Tuning a nanobody against SecB

The starting design is a nanobody (VHH) that settles into no dependable position on its target, the bacterial preprotein translocase subunit SecB. Every structure and binding effect described here is a computer prediction, not a measurement.

Target sequence: MKIQLKGWRVKDLVLTSKQENSFSESNDNKFQLSFGHALDPDNPQEFIIGFKIELNEAMFSIALEMAFVFETDSKIDENFKDSSFLKINAPAIAFPYIRAYISNLTLQSGYDSIILPSINFVSLNEKNK

Starting nanobody: EVQLVESGGGLVQPGGSLRLSCAASGVTSNAYIRGWFRQAPGKGREFVATHFSNPFSSRTNYADSVKGRFTISRDNAGNSVYLQMNSLRAEDTAVYYCLFEGLYYFSGSDEYDYWGQGTQVTVSS

Predicted complex (target, then binder):
């Protein structure tokens, strides 16, 4: 089975500036990621990967949700729900687009540009077993 | 905490119309599936309508018994789902429940099914 990214959109975005009193030592957990899937029962060759990102920097915070639509070359079946396509391959294809979005957003918002770290989705999937 | 509240039910004569509303609080505004189910007295819960959305388009699906008479819609923010019911019949008498489904996250229990308390629709002369 082959998967192809068909497109994506920002579903929700909040960028909030911070005052100086939240500047130093405000938060050790600067970057949080969660992701999941949605299946369309009426279109068995399409699925969604959704990401929620929280980025907490000294001068600003971002809460972002992006949704990515993927197409398959064969019909999705019951076994697909547990497949590496949902848990590893599709998230790994989508994440560079999120990294680029955050980099452009932070730069264009007048902050230092932020480049999100690399993510090992194989390791993330093993933590969820 | 997520809560769904249905409203707009009531007593109506055959051939009449009602518009049901379901308002969500919390994070369900990002749900991908919004729907309506109904339960008539002495019967099981039956599918009425769903609205599925992806980033580029949406799809609606209706039970055969309500096609052409009922229309599902939602607000732009996705916090509410509506059911416009026209040409009502006695067999449409039921408690109507709304349903919101979100993403199935890959941490722990990943199904997000939220149901409302229901609103009564009675079609009788």
């Amino acid at each position: 089975m082959k998967i192809q990214l068909k497109g994506w959109r920002v579903k929700d975005l909040v960028l909030t500036s911070k005052q100086e009193n939240s500047f130093s030592e405000s938060n050790d957990n600067k970057f949080q990621l969660s992701f999941g899937h949605a299946l369309d029962p009426d279109n068995p060759q399409e699925f969604i990967i959704g990401f929620k990102i929280e980025l907490n920097e000294a001068m600003f915070s971002i809460a972002l949700e992006m949704a990515f639509v993927f197409e398959t070359d064969s019909k999705i079946d019951e076994n697909f729900k547990d497949s590496s396509f949902l848990k590893i391959n599709a998230p790994a294809i989508a994440f560079p687009y999120i990294r680029a979005y955050i980099s452009n957003l932070t730069l264009q918002s007048g902050y230092d540009s932020i480049i999100l770290p690399s993510i090992n989705f194989v390791s993330l999937n093993e933590k969820n077993k | 905490e997520v809560q769904l509240v249905e409203s707009g039910g009531g007593l109506v004569q055959p051939g009449g119309s009602l518009r049901l509303s379901c308002a969500a609080s919390g994070v369900t505004s990002n749900a991908y599936i919004r729907g309506w189910f109904r339960q008539a007295p002495g019967k099981g819960r039956e599918f009425v309508a769903t609205h599925f959305s992806n980033p580029f388009s949406s799809r609606t699906n209706y039970a055969d018994s309500v096609k052409g008479r009922f229309t599902i819609s939602r607000d732009n923010a996705g916090n509410s789902v509506y059911l416009q019911m026209n040409s009502l019949r006695a067999e449409d008498t039921a408690v109507y429940y709304c349903l919101f489904e979100g993403l199935y996250y890959f941490s722990g229990s990943d199904e997000y099914d939220y149901w409302g308390q229901g609103t009564q629709v009675t079609v009788s002369s």

Residues are numbered sequentially along each chain, not by an antibody scheme. All mutations are in the nanobody, and each design builds on the current lead, the best one so far.

Design 1. What follows from S to Y at position 57 in CDR2, with L to M at position 103 and F to Y at position 106 in CDR3? Result: The design outperforms the start in silico and becomes the current lead. A defined pose appears, with Y57 hydrogen bonding to target D40 and E46, and M103 lying on target strand residues G36, H37, A38 and G50. Y106 pairs its backbone with target F35, hydrogen bonds to target H37 and reaches the target helix at L86 and K87. No single mutation can take the credit.

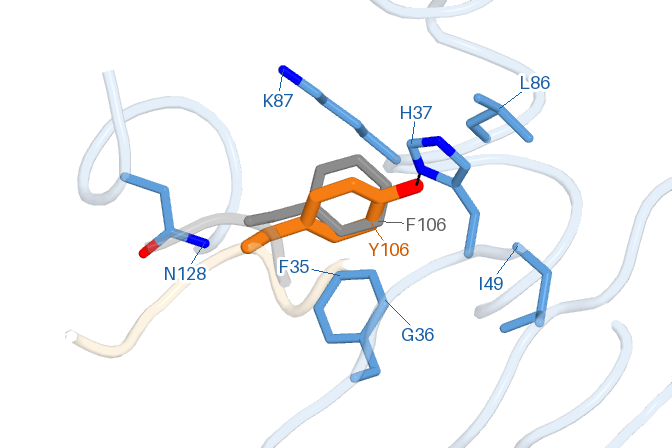
F to Y at position 106, with the old side chain gray, the new one orange and target residues, including F35, H37 and K87, blue. Dashes in these pictures mark polar contacts in a single prediction; the text follows the consensus of the predictions, so the two can differ.

Design 2. What about Y to F at position 32 in CDR1, with Y to S at position 57? Result: This pair underperforms the current lead in silico. Y32 hydrogen bonds to target K11 and touches target A38 and I48, whereas phenylalanine, lacking the hydroxyl, keeps only A38. The short serine loses the bonds to target D40 and E46. Either loss could be responsible.

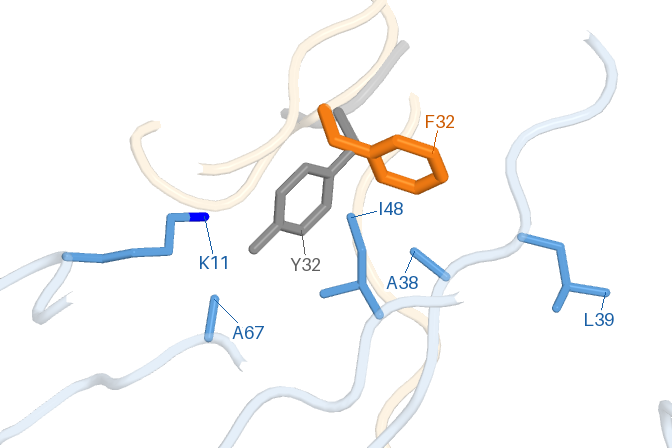
Y to F at position 32, near target K11, A38 and I48.

Design 3. How do E to R at position 101 and Y to W at position 105, both in CDR3, fare? Result: They outperform in silico, and both enter the current lead. Tryptophan gives up tyrosine's hydrogen bond to target E65, but keeps target S34, F35 and K52 and adds G50 and F51. Its broader ring plausibly covers these strands better. Position 101 makes no lasting target contact either way, though its charge reversal may still contribute.

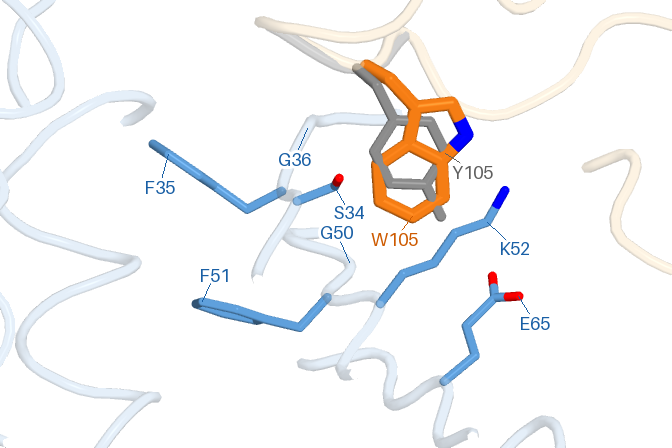
Y to W at position 105, with target S34, F35, G50, F51, K52 and E65.

Design 4. What happens with Y to F at position 57 and Y to M at position 104 in CDR3? Result: In silico, the design underperforms the current lead. F57 still rests on target E46 but cannot make tyrosine's hydrogen bonds, which in the current lead go to target N43 and E46. M104 preserves the backbone bond and packing with target H37. The missing hydroxyl at 57 is the more visible cost, though contacts also shift elsewhere.

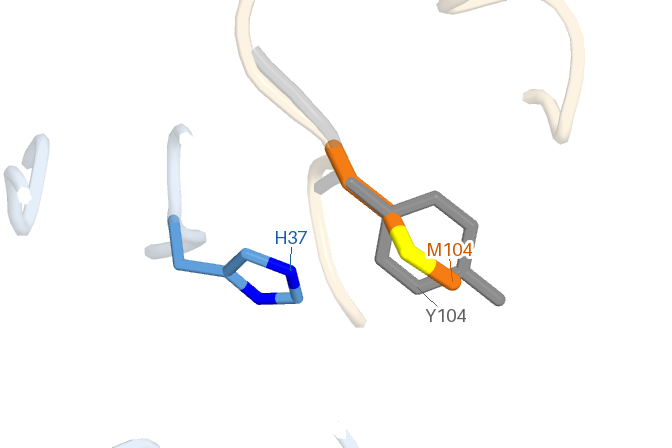
Y to M at position 104, beside target H37.

Design 5. What comes of N to Y at position 30 in CDR1 and Y to N at position 106? Result: The combination underperforms in silico. Position 30 trades a hydrogen bond to target E65 for packing against target K11, K52 and E65. N106 holds the backbone bond to target F35 but loses target G36, H37 and K87, suggesting that the ring supplies something backbone pairing cannot.

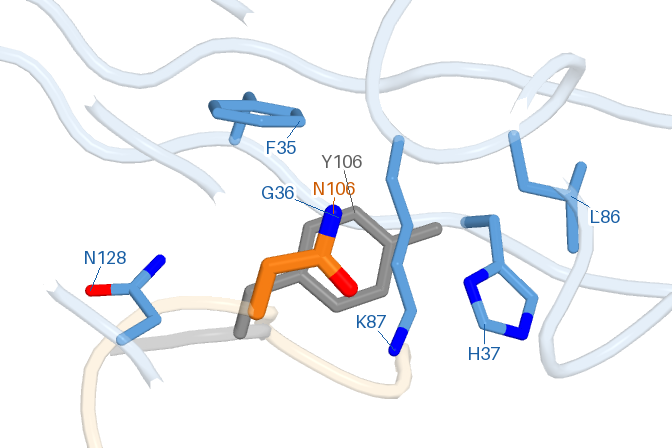
Y to N at position 106, near target F35, G36, H37 and K87.

Design 6. What is the effect of Y to N at position 32, F to S at position 52 in CDR2 and W to F at position 105? Result: The design underperforms by a wide margin in silico. N32 loses target K11 and I48 and only grazes A38. S52 hydrogen bonds to target D40 where phenylalanine lay against it, and F105 picks up target G36 but loses G50 and F51. Shrinking three aromatic side chains at once probably removes too much packing.

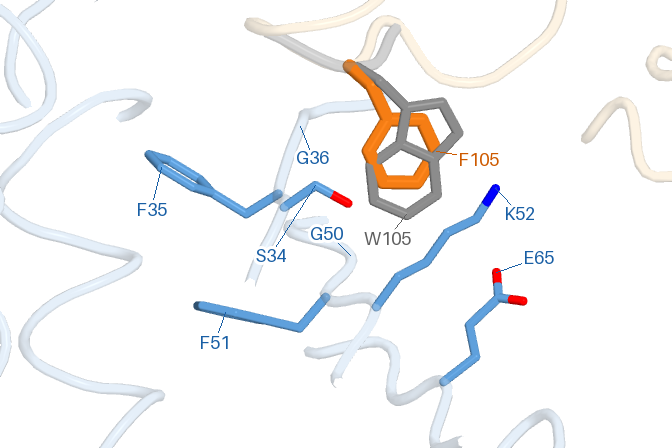
W to F at position 105, with target S34, F35, G36, G50, F51 and K52.

Design 7. How does CDR3 take Y to W at position 106 and S to G at position 107? Result: This version underperforms in silico. W106 keeps target F35 and K87 and reaches N128, but loses target G36 and H37, so the larger ring may fit this strand less well. Position 107 has only marginal contact before and after. Elsewhere, binder Y57 parts from target E46.

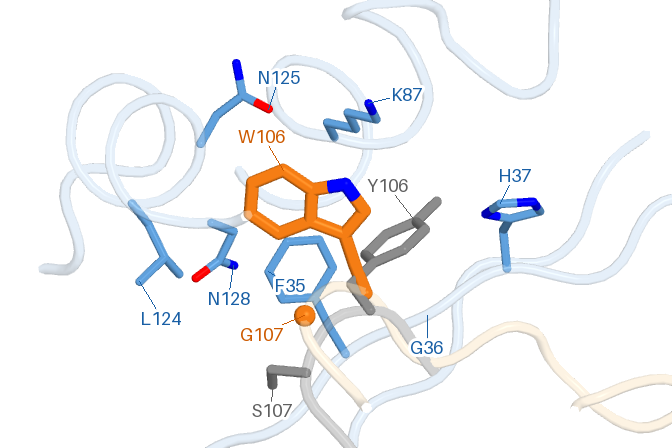
Y to W at position 106 and S to G at position 107, near target F35, H37, K87 and N128.

Design 8. What about Y to L at position 32 with W to Y at position 105? Result: Against the current lead, it underperforms in silico. Leucine loses the hydrogen bond to target K11 and the contact with target I48. Y105 regains its bond to target E65 but leaves target G50 and F51. This fits a preference for tryptophan's coverage, although position 32 could also explain the drop.

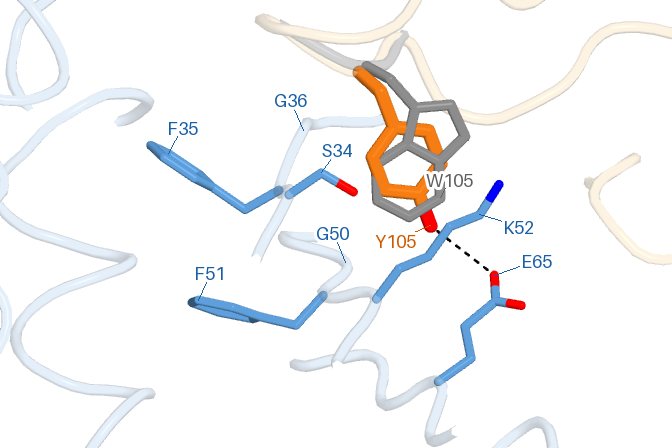
W to Y at position 105, beside target G50, F51, K52 and E65.

Design 9. Where do Y to G at position 104, W to N at position 105 and Y to H at position 106 leave the design? Result: It underperforms in silico. The backbone pairing with target H37 and F35 disappears, and G104 and N105 merely brush the strand. H106 still hydrogen bonds to target H37 and adds a bond to target N128. Flexible glycine and the loss of two large rings may loosen CDR3.

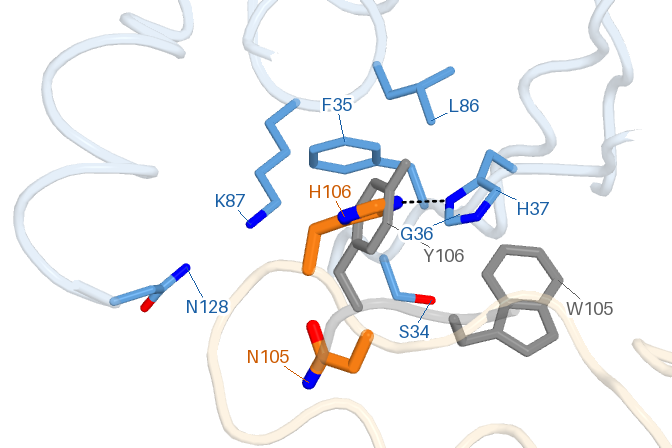
Y to H at position 106 and W to N at position 105, with target S34, F35, H37 and N128.

Design 10. What follows from I to L at position 33 in CDR1, P to V at position 55 in CDR2 and Y to F at position 106? Result: The design roughly ties in silico, so the current lead stays. L33 touches target P41 as isoleucine does, while V55 keeps target R9, adding a backbone hydrogen bond there and contact with target K11. F106 retains the ring packing and backbone pairing, losing the hydrogen bond to target H37 but gaining one to target N128. The hydroxyl at 106 may be dispensable, or gains elsewhere may offset its loss.

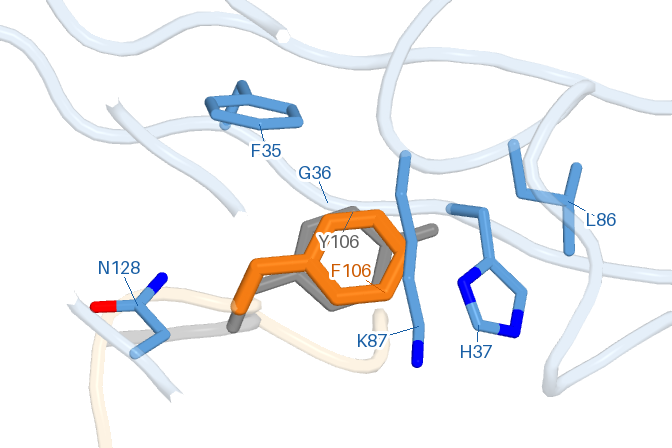
Y to F at position 106, near target F35, H37, L86, K87 and N128.

Design 11. How do F to N at position 52 and Y to L at position 106 compare with the current lead? Result: They underperform it in silico. N52 replaces packing against target D40 with a hydrogen bond. L106 keeps only target F35, losing G36, H37 and K87, which suggests that a hydrophobic side chain is no substitute here for a flat ring.

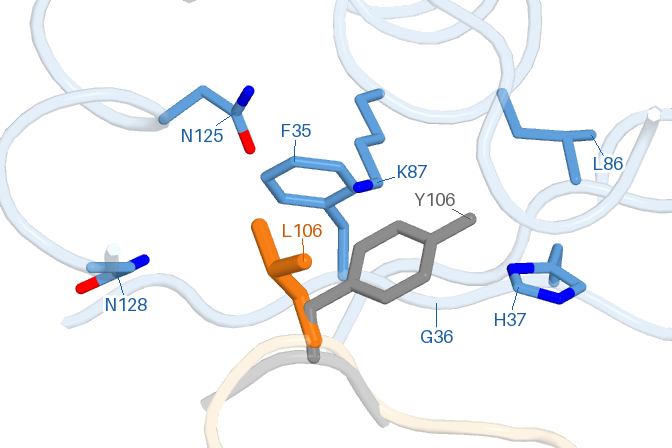
Y to L at position 106, beside target F35, G36, H37 and K87.

Design 12. What happens with N to I at position 30 and Y to T at position 104? Result: In silico, these mutations underperform. Nonpolar isoleucine cannot make asparagine's hydrogen bond to target E65 and hardly meets the surface. T104 keeps both backbone pairing and packing with target H37. The contacts point toward position 30, without ruling out a cost at 104.

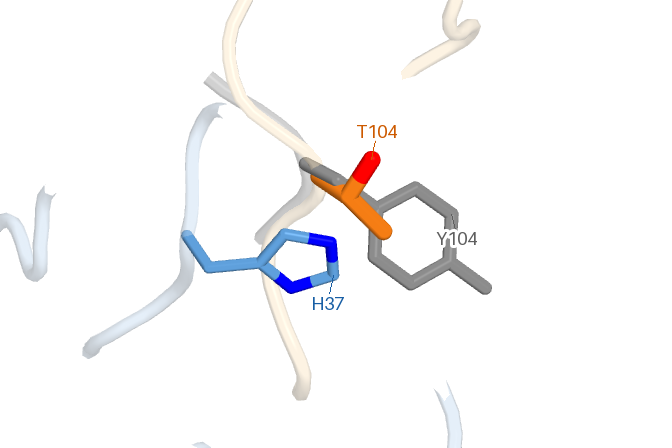
Y to T at position 104, next to target H37.

Design 13. What comes of F to E at position 52 and S to N at position 107? Result: The pair underperforms the current lead in silico. N107 turns a glancing contact with target S34 into a hydrogen bond, but E52 puts a negative charge beside the acidic target D40. Repulsion may outweigh the gain, and the bonds from binder Y32 to target K11 and binder Y57 to target E46 are also lost.

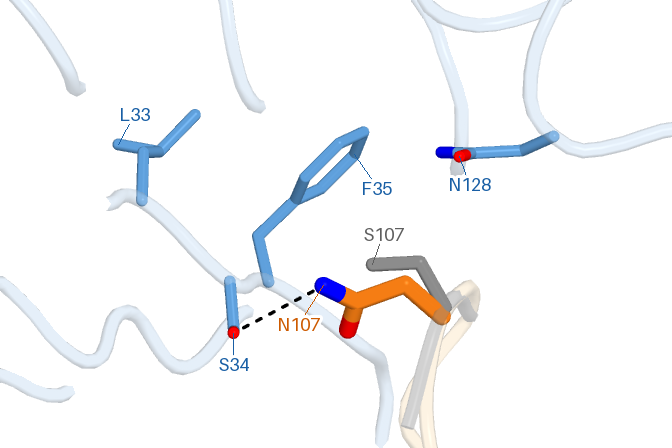
S to N at position 107, with target L33, S34, F35 and N128.

Design 14. What is the effect of Y to F at position 57 with Y to H at position 106? Result: This design underperforms in silico. F57 again forfeits the hydrogen bonds to target N43 and E46. Histidine reproduces tyrosine's bonds to target F35 and H37, though it no longer packs against H37. Both designs with F57 fall behind, hinting that a hydroxyl suits this polar patch, but neither isolates it.

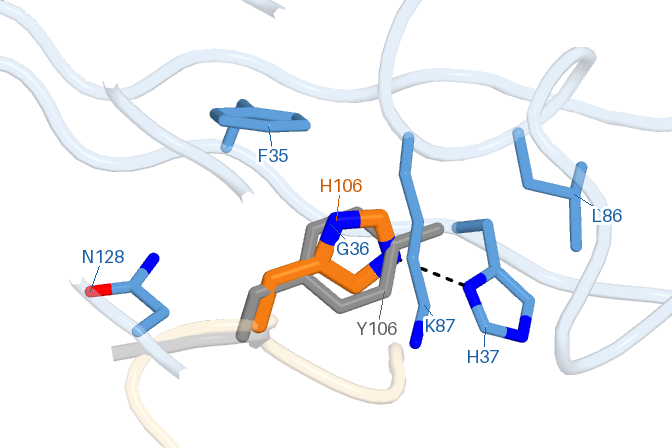
Y to H at position 106, near target F35, H37, L86 and K87.

Design 15. How do Y to R at position 57, Y to N at position 104 and W to T at position 105 fare? Result: They underperform heavily in silico. No reliable pose remains, whereas the current lead has Y57 on target N43 and E46, Y104 paired with target H37, and W105 spread across the strands. Removing three aromatic anchors together is a likely cause, but their shares cannot be separated.

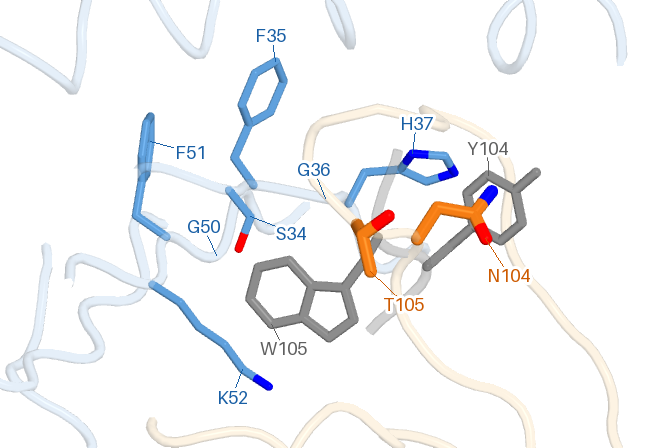
W to T at position 105 and Y to N at position 104, with target F35, H37, G50 and K52.

Design 16. What about I to L at position 33 with N to S at position 54 in CDR2? Result: The design outperforms in silico and becomes the current lead. Both mutated residues make less contact than before, L33 with target P41 and S54 with target I48. However, binder F52 and F56 now reach target I48, and F56 adds target A67, while binder Y57 leaves target E46. The smaller serine may let neighbouring rings settle onto this hydrophobic patch, though it is not tested alone.

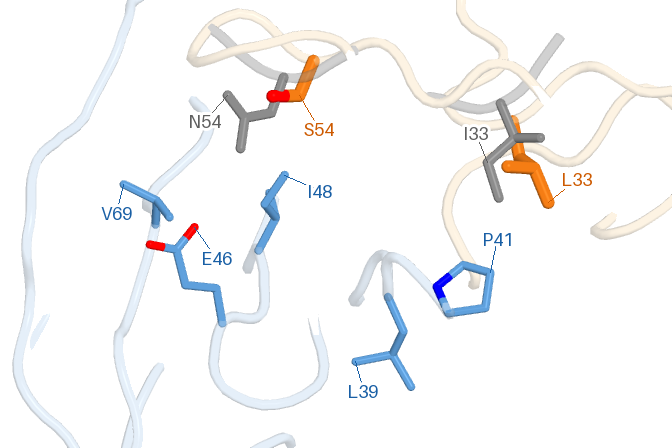
N to S at position 54 and I to L at position 33, near target P41, E46 and I48.

Design 17. What follows from F to E at position 52 and R to H at position 59, both in CDR2? Result: In silico, the design greatly underperforms the current lead. F52 lies on target L39, D40 and I48, whereas glutamate loses L39 and I48 and, despite a hydrogen bond to target N43, brings its charge near target D40 and E46. H59 loses arginine's salt bridge to target D40. Both mutations probably worsen the charge match with this acidic region.

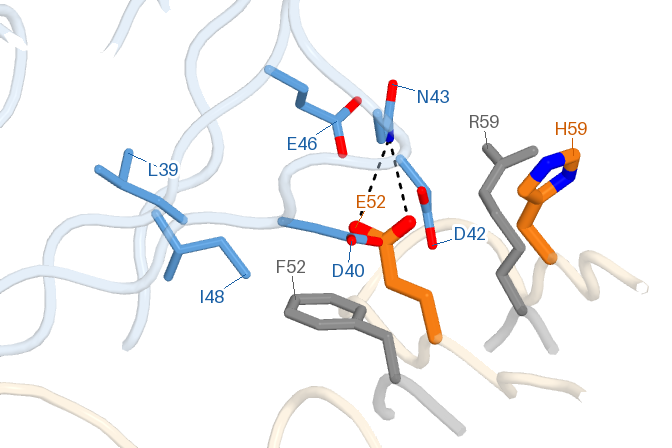
F to E at position 52 and R to H at position 59, with target L39, D40, N43, E46 and I48.

The best overall is design 16, which far outperforms the start in silico and has a confidently predicted interface. It carries L33, S54, Y57, R101, M103, W105 and Y106.

Final nanobody: EVQLVESGGGLVQPGGSLRLSCAASGVTSNAYLRGWFRQAPGKGREFVATHFSSPFYSRTNYADSVKGRFTISRDNAGNSVYLQMNSLRAEDTAVYYCLFRGMYWYSGSDEYDYWGQGTQVTVSS

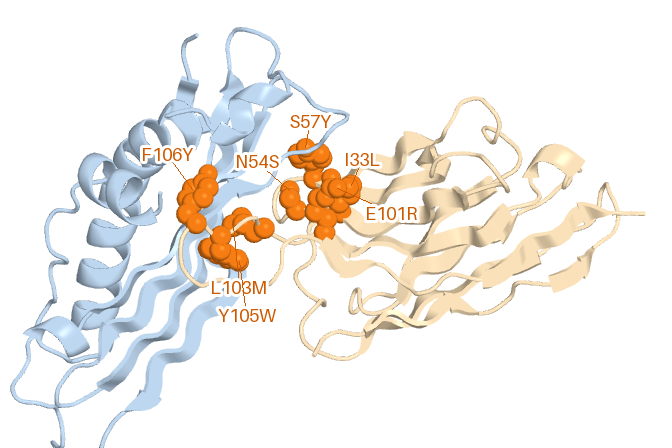
The final complex, with the target pale blue, the binder pale orange and side chains that differ from the start as orange spheres.

What does SecB want from a binder? The predictions favor a CDR3 whose backbone at positions 104 and 106 pairs with the target strand at H37 and F35. Around that pairing they favor M103, Y104, a broad tryptophan at 105 and tyrosine, or perhaps phenylalanine, at 106.

In CDR2, the predictions favor F52 and F56 on the hydrophobic surface around target I48, with a small residue at 54, although position 56 is never varied. The acidic target loop from D40 to N43 is met by hydrogen bonds from binder Y57 and framework N61, and by the positive charge of binder R59. In CDR1, Y32 spans target K11, A38 and I48.

The predictions disfavor glutamate at 52, loss of the hydroxyl at 57, and smaller replacements for the aromatic anchors, especially several at once. Because every design combines mutations, these preferences remain inferences.